Q: The target is a C2H2-type domain-containing protein from Debaryomycetaceae: MKRLRDDSEPQSLEPTGPTIPPIAGAPIQCPDCLAHFTDYASFELHVYNHNFTCHECNKSFPSKAFLNLHIDENHNPFLKIKQERGEKIFKCFLYSQDGCTKVCSSPKKRRLHMIDKHGYPKTFHFEVVNRGMK

The starting nanobody, numbered sequentially along its chain, is: DVQLVESGGGSVQAGGSLRLSCAASGRTYSIEDMAWFRQAPGKEREFVVAIEWSDGSTSYADSVKGRFTISVDNAKDTVYLQMNSLKPEDTAVYYCAAETYDFRLDRNLYYWGLGTQVTVSS

This is the structural model for those sequences.
């Protein structure tokens, strides 16, 4: 018997998928607000108002979502165990239960997913998850 | 938050035994998994063993299988590591770790203990 969710926010019957439609020419979306950007430099200037800091390594990140990805991939010992067992741990930058649910086996495959499915430019700084903002 | 305190470390001759304890306190109802890691001088921290809190499922590093046993006392919120047939290469600081789920944040969090020294003499 499948379990239904026990805690409820309003339950949606709509199909899961991206909650924000693609915007032609400005595919980079801020995960914390509705802003969209054409390139990484514009995105980086915007997200200084969203600055999130990792207390394990003191690097800063452009959103709560990027901070959480960073912590999971670089600091969480239990995810390292899962990765060593062959589980996929590299979540889409826009991961949500009601949106994109893609989890990739490597950062390279995630980069291709972001380009192909979400229209990210090839010049996006995909290393921000590991290196943080300058 | 969850706090973890290790104890039971010390010195023993090769072939001997030690039992480590990790007592959890705070929001212990949120614990999903607990694990032991170890770090020898000049080496990276390495996985030793994990146990799933709800069903007792375990996984061991190959280097310790058959010699080490993890167990849980749910009444005391304590995990134990029984280490038998100890070898000099088991010499390390042993760290307890816990993974929790925080329903307010809708994400997993992790916590480390401060570590306990184990030294095995030949």
């Amino acid at each position: 018997m499948k379990r239904l969710r026990d805690d409820s926010e309003p339950q949606s019957l709509e199909p899961t998928g991206p909650t924000i439609p693609p915007i032609a020419g400005a595919p980079i979306q801020c995960p914390d607000c509705l802003a969209h950007f054409t390139d990484y430099a514009s995105f980086e200037l915007h997200v200084y108002n969203h600055n999130f800091t990792c207390h394990e390594c003191n690097k800063s990140f452009p959103s709560k979502a990027f901070l959480n990805l960073h912590i999971d991939e670089n600091h969480n010992p239990f995810l390292k165990i899962k990765q060593e067992r062959g589980e996929k741990i590299f979540k889409c930058f826009l991961y949500s239960q009601d949106g994109c649910t893609k989890v990739c086996s490597s950062p390279k495959k995630r980069r291709l997913h972001m380009i192909d499915k979400h229209g990210y430019p090839k010049t996006f700084h995909f290393e921000v998850v590991n290196r943080g903002m300058k | 938050d969850v706090q973890l305190v290790e104890s039971g470390g010390g010195s023993v001759q090769a072939g001997g035994s030690l039992r480590l304890s990790c007592a959890a306190s705070g929001r212990t109802y949120s614990i999903e998994d607990m694990a032991w890691f170890r770090q020898a001088p000049g080496k990276e921290r390495e996985f030793v063993v994990a146990i799933e809190w709800s069903d007792g499922s375990t996984s061991y590093a190959d280097s310790v299988k058959g010699r080490f046993t993890i167990s849980v006392d749910n009444a005391k919120d304590t995990v134990y590591l029984q280490m038998n047939s100890l070898k000099p290469e088991d010499t390390a600081v042993y760290y307890c770790a816990a993974e929790t789920y925080d329903f307010r944040l809708d994400r997993n969090l992790y916590y480390w203990g401060l570590g306990t020294q184990v030294t095995v003499s030949s």

A: All structures and binding effects discussed here are computed predictions, not measurements.

Q: What does Asp33→Gly + Ala98→Pro do to the nanobody?

A: Predicted binding is reduced. Asp33 in CDR1 originally rests against target Phe78, which Ala98 in CDR3 only grazes. The mutant cannot be placed reliably, so its contacts offer no explanation. The starting design stays.

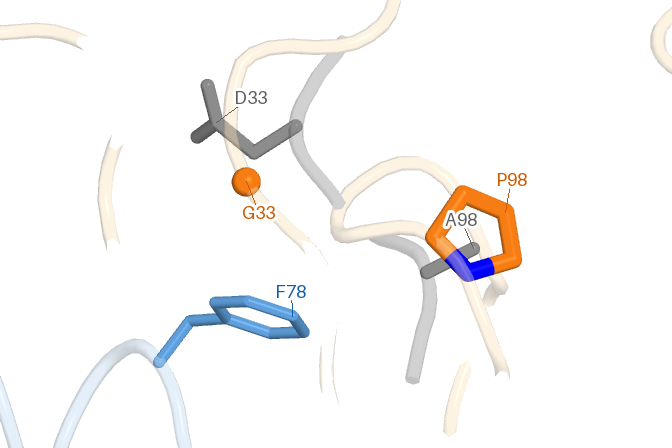
Asp33→Gly + Ala98→Pro near target Phe78, with old side chains gray, new ones orange and target residues blue. The close-ups each come from a single predicted structure, whose polar contacts are dashed; some don't hold up in repeat predictions, and the text doesn't count them.

Q: And Asp33→Glu + Ala98→Gly?

A: The modelled interface improves greatly, making this the best design so far. Glu33 keeps the contact with target Phe78 and adds a salt bridge to target Arg85, plausibly through its longer reach. As the nanobody shifts, its Ala50 meets target Ile81, its Glu52 also pairs with Arg85, and its Ser59 loses a hydrogen bond to that arginine. Neither replacement can take sole credit.

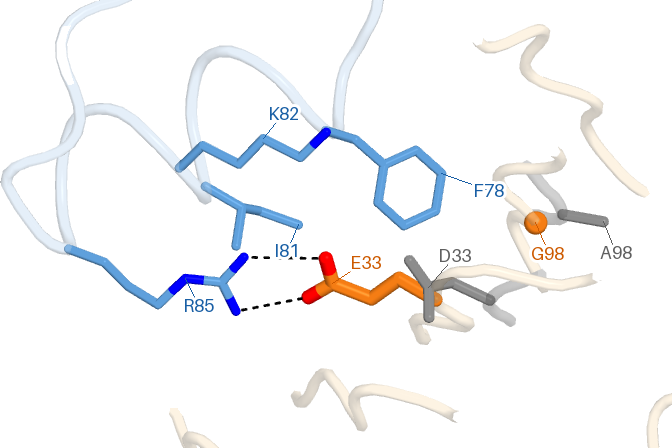
Asp33→Glu + Ala98→Gly with target Phe78, Ile81 and Arg85.

Q: Building on that, what about Glu52→Lys + Asn108→Gly?

A: Predicted binding is essentially unchanged, so neither is kept. In CDR2, Lys52 trades the salt bridge with target Arg85 for one with target Glu87, while sitting near Arg85's like charge. These effects may offset each other. CDR3 position 108 makes little contact either way.

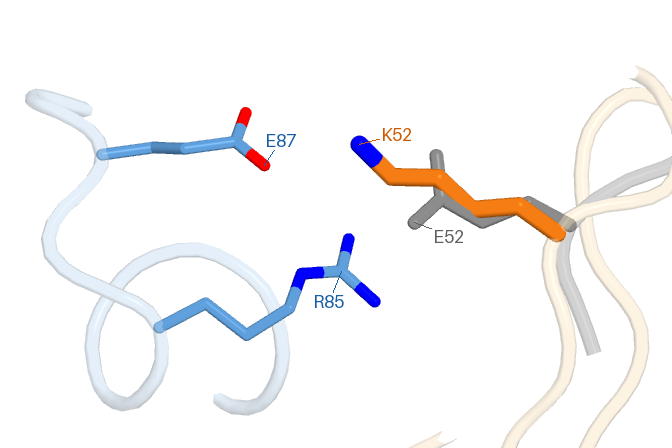
Glu52→Lys with target Arg85 and Glu87.

Q: How does Glu33→Tyr + Leu105→Val + Tyr110→Glu fare?

A: It underperforms badly in silico and is dropped. Glu33's salt bridge is no longer possible, and CDR3 loses the Tyr110 side chain, which hydrogen-bonds to target Glu56 and covers target Ile71 and His75 through Phe78. Glutamate may suit that patch poorly, but no dependable pose emerges to show it.

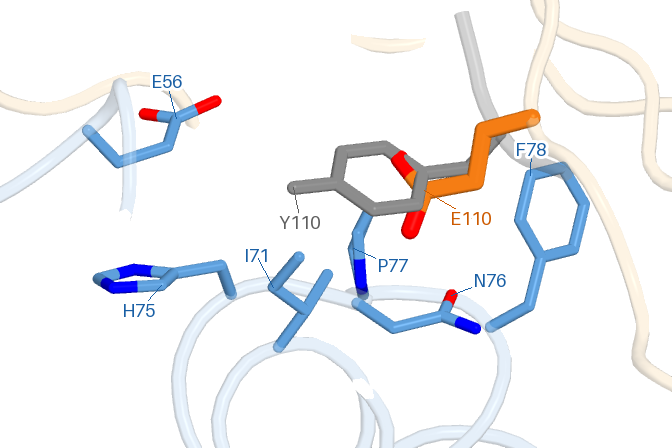
Tyr110→Glu with target Glu56, Ile71 and His75 through Phe78.

Q: What about Tyr101→Phe + Asp106→Asn, both in CDR3?

A: The modelled interaction holds about steady, and neither is adopted. Position 101 has no stable target contact with either ring. Asp106's hydrogen bond to target Gln97 fades to a light touch, suggesting that it contributes little.

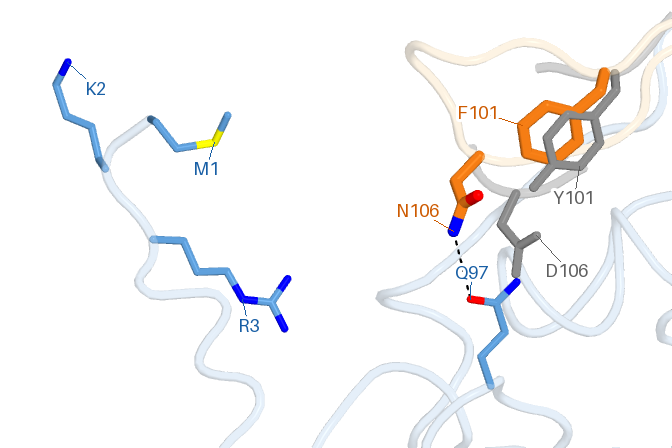
Tyr101→Phe + Asp106→Asn with target Met1, Lys2, Arg3 and Gln97.

Q: And Tyr101→Phe + Leu109→Ile + Tyr110→Gly?

A: Predicted binding is sharply reduced, and the mutant is discarded without a trustworthy pose. Of the three original residues, only Tyr110 steadily contacts the target, so losing its broad aromatic surface is the likeliest cause.

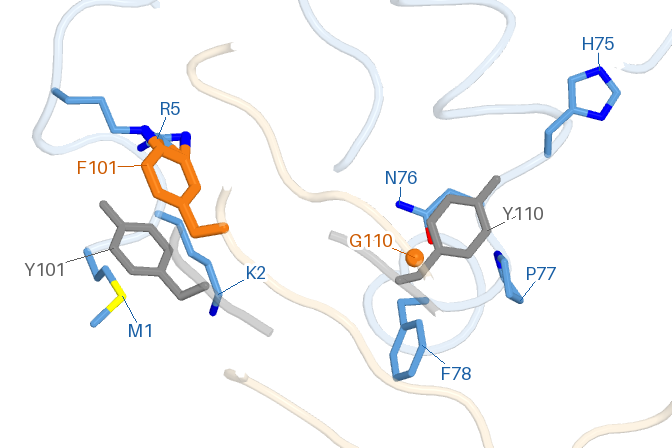
Tyr110→Gly + Tyr101→Phe with target residues including His75 through Phe78.

Q: What happens with Asp106→Asn + Asn108→Gly?

A: This mutant outperforms the best design so far in silico, and both replacements carry forward. In a shifted pose, Asn106 leaves target Gln97 to lie against target Tyr95 and form a backbone hydrogen bond with target Lys91. Gly108 gains a backbone hydrogen bond with target Asp72, although binder Arg107 loses its salt bridge there. Binder Glu99 and Tyr101 gain hydrogen bonds to target Asn76 and Lys91, respectively. Glycine's flexibility may help the loop settle, but neither replacement brings a gain in its earlier pairing, so they may depend on each other.

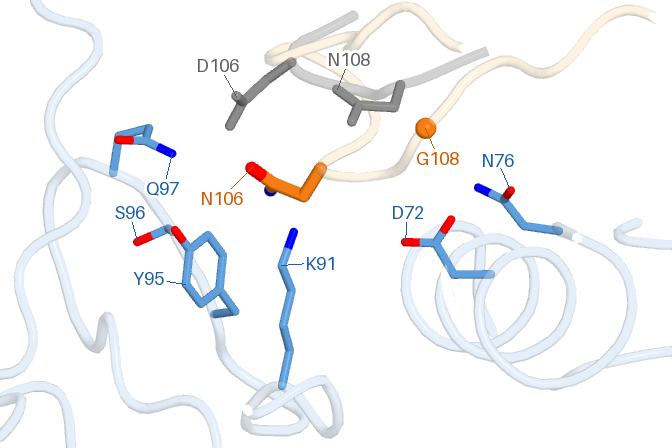
Asp106→Asn + Asn108→Gly near target Asp72, Lys91, Tyr95 and Gln97, with the old binder laid onto the new pose.

Q: From there, what does Gly98→Arg + Gly108→Leu do?

A: The modelled interaction gets weaker, so both glycines stay. Arg98 still only brushes target Phe78. Leu108 meets target Arg5 but lacks the backbone bond to target Asp72, and binder Glu99 releases target Asn76. The added bulk may disturb the loop's fit.

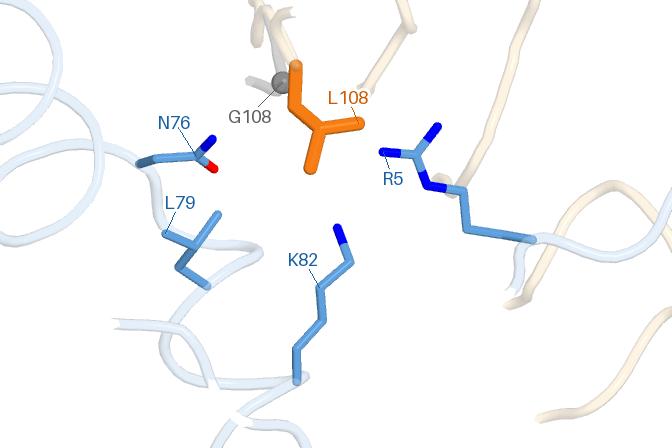
Gly108→Leu near target Arg5, Asn76, Leu79 and Lys82, with the old binder overlaid on the new pose.

Q: How about Glu52→Lys + Gly108→Asn + Tyr110→Val?

A: That is expected to reduce affinity and is not kept. Lys52 again pairs with target Glu87, while Asn108 lacks the backbone bond to target Asp72. The smaller Val110 touches target Asn76 through Phe78 but misses Glu56, Ile71 and His75. Either loss could contribute.

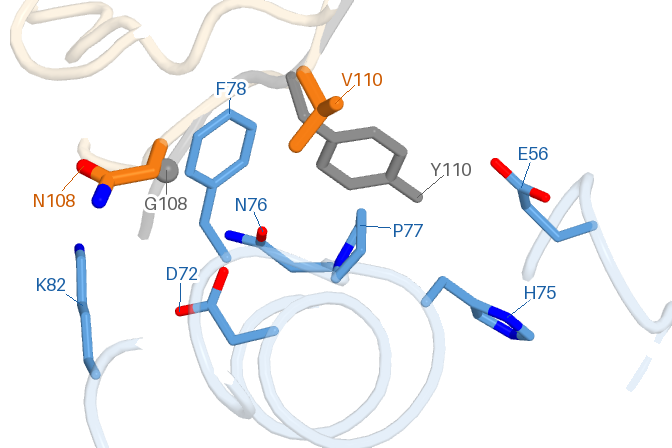
Tyr110→Val + Gly108→Asn with target Glu56, Asp72 and His75 through Phe78.

Q: And Tyr101→Trp + Asn106→Ile?

A: The modelled interface deteriorates severely, so neither stays. Both hydrogen bonds to target Lys91 disappear as the pose moves: Trp101 finds no steady partner, and Ile106 lies against target Gln97. This region may accommodate bulkier or more hydrophobic residues poorly.

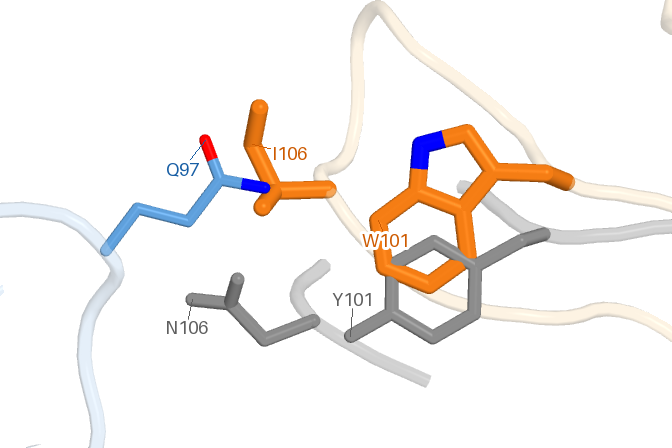
Tyr101→Trp + Asn106→Ile near target Gln97, with the old binder superimposed on the new pose.

Q: What comes of Glu33→Asn + Glu52→Met?

A: It underperforms in silico, and the glutamates remain. Asn33 still touches target Phe78, and Met52 lies along target Lys82 and Arg85, but neither neutral residue can form a salt bridge. Binder Asp55 and Ser57 engage Arg85 instead, apparently without fully compensating.

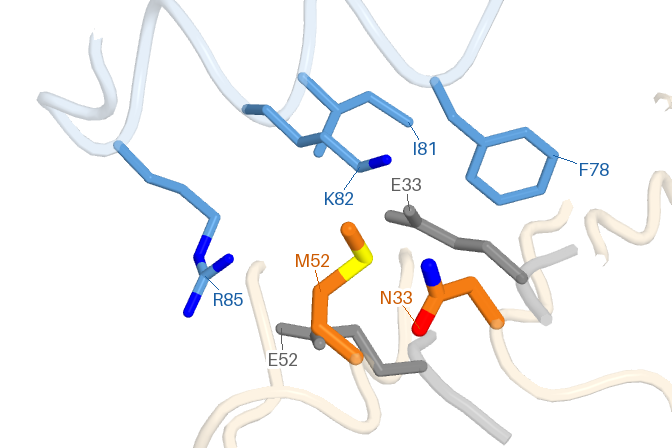
Glu33→Asn + Glu52→Met with target Phe78, Lys82 and Arg85.

Q: What about Glu99→Leu + Tyr101→Glu + Arg107→Lys?

A: Predicted binding is greatly reduced, and all three are dropped. Leu99 keeps target Phe78 but loses the hydrogen bond to target Asn76 and a salt bridge to target Lys82. Glu101 fails to engage target Lys91 despite its opposite charge. Arg107 hydrogen-bonds to target Asn68 and also contacts target Ile71 and Asp72, whereas lysine merely rests against Asn68.

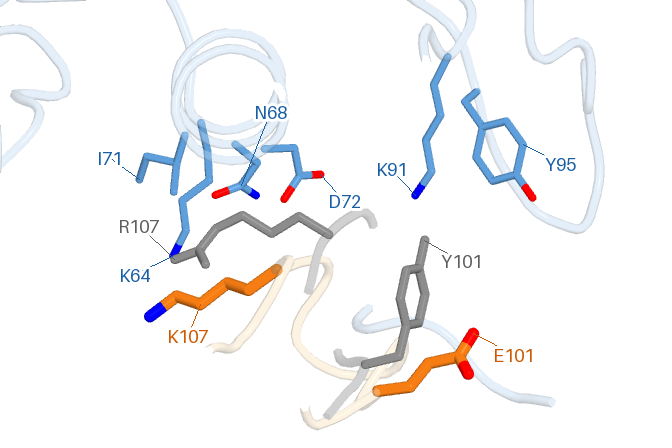
Arg107→Lys + Tyr101→Glu with target Asn68, Ile71, Asp72 and Lys91.

Q: How does Glu52→Lys + Phe103→Arg + Leu109→Val fare?

A: Predicted binding is improved, and this becomes the best design so far. Lys52 pairs with target Glu87, removing one like-charge pairing but creating another with target Arg85. In CDR3, Arg103 touches target Gln97 less than phenylalanine does, position 109 still has no steady contact, and Tyr110 leaves target Phe78. These contacts do not clearly explain the gain.

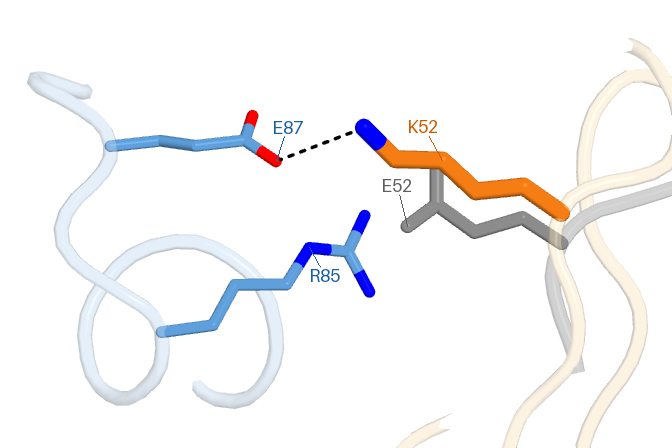
Glu52→Lys beside target Arg85 and Glu87.

Q: On that design, what does Ser30→Trp + Arg107→Ile do?

A: The modelled interaction gets much weaker, so neither is retained. CDR1 position 30 has no stable contact either way. Ile107 touches target Asn68 without hydrogen-bonding and loses target Ile71 and Asp72, while binder Gly108 loses its backbone bond. Arginine's length and polar tip probably matter here.

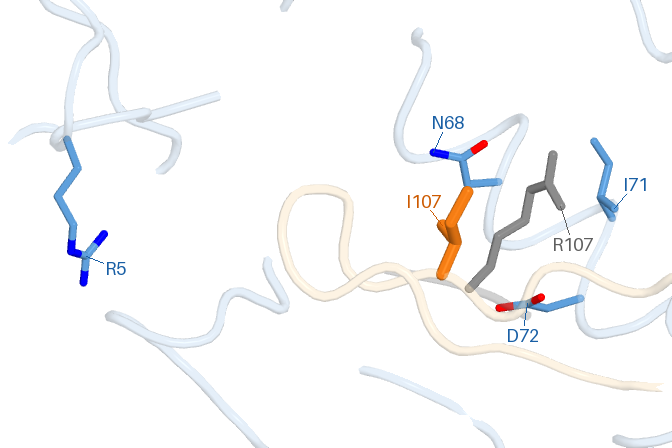
Arg107→Ile with target Asn68, Ile71 and Asp72.

Q: And Gly98→Ala + Tyr110→Val?

A: Expected affinity is about the same, and the best design so far stands. Position 98 still only skims target Phe78. Val110 touches target Asn76 and Phe78, giving up tyrosine's wider footprint and its hydrogen bond to target Glu56. A smaller hydrophobic residue therefore seems sufficient in this setting.

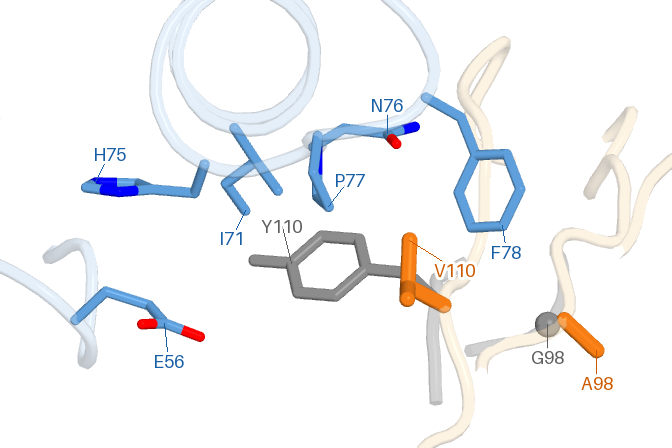
Gly98→Ala + Tyr110→Val with target Glu56, Asn76 and Phe78.

Q: What about Tyr101→Arg + Leu105→Gly?

A: The modelled interface deteriorates sharply, and the mutant is set aside. Tyr101's hydrogen bond to target Lys91 and Leu105's contact with target Asn68 both vanish as the pose shifts. Arginine may be repelled by the lysine, and glycine has no side chain to pack.

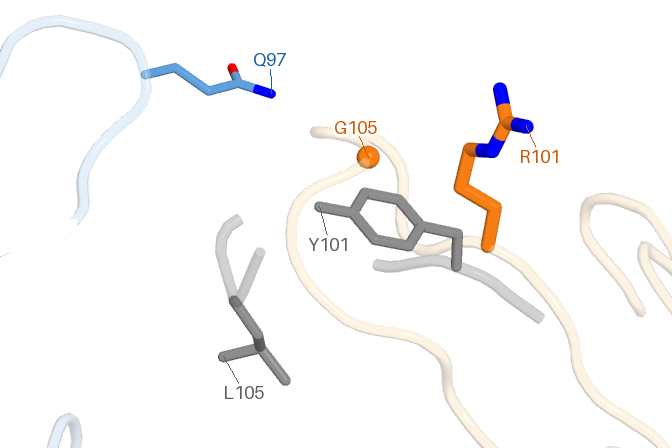
Tyr101→Arg + Leu105→Gly near target Gln97, with the old binder laid onto the new pose.

Q: Which design comes out best overall?

A: The one carrying Asp33→Glu + Glu52→Lys + Ala98→Gly + Phe103→Arg + Asp106→Asn + Asn108→Gly + Leu109→Val. It far outperforms the start in silico, with a confidently modelled interface. Its sequence is: DVQLVESGGGSVQAGGSLRLSCAASGRTYSIEEMAWFRQAPGKEREFVVAIKWSDGSTSYADSVKGRFTISVDNAKDTVYLQMNSLKPEDTAVYYCAGETYDRRLNRGVYYWGLGTQVTVSS

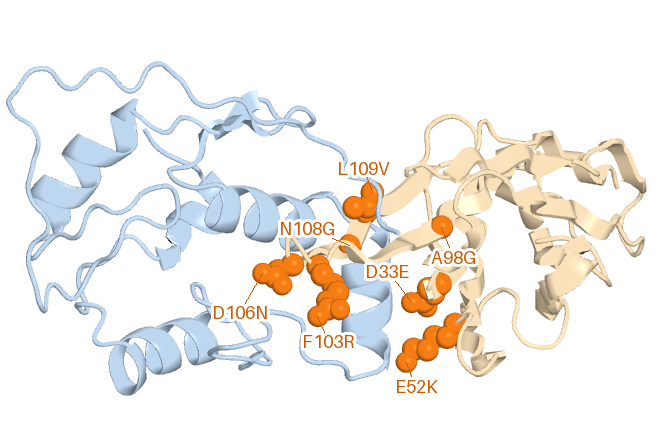
The final complex, with the target pale blue, the binder pale orange and side chains that differ from the start as orange spheres.

Q: What does this target want from a binder?

A: The predictions favor nonpolar cover for target Pro77, Phe78 and Ile81, supplied by binder alanines 35, 50 and 97 and framework residues Phe37, Phe47 and Trp112. Nearby, they favor binder Glu33 reaching target Arg85, and a charged residue at binder position 52 pairing with target Arg85 or Glu87.

In CDR3, they favor Glu99 for target Asn76 and Lys82, Tyr101 and Asn106 for target Lys91, Leu105 and Arg107 for target Asn68, and Gly108 for a backbone bond to target Asp72. Binder position 110 appears to need hydrophobic surface, from tyrosine or, in some settings, valine.

They disfavor mutants that neutralize both binder positions 33 and 52, shorten Arg107, enlarge Gly108, or place proline or arginine at 98, tryptophan or a charge at 101, or glycine or glutamate at 110. Because every mutant combines replacements, each single-position preference remains an inference.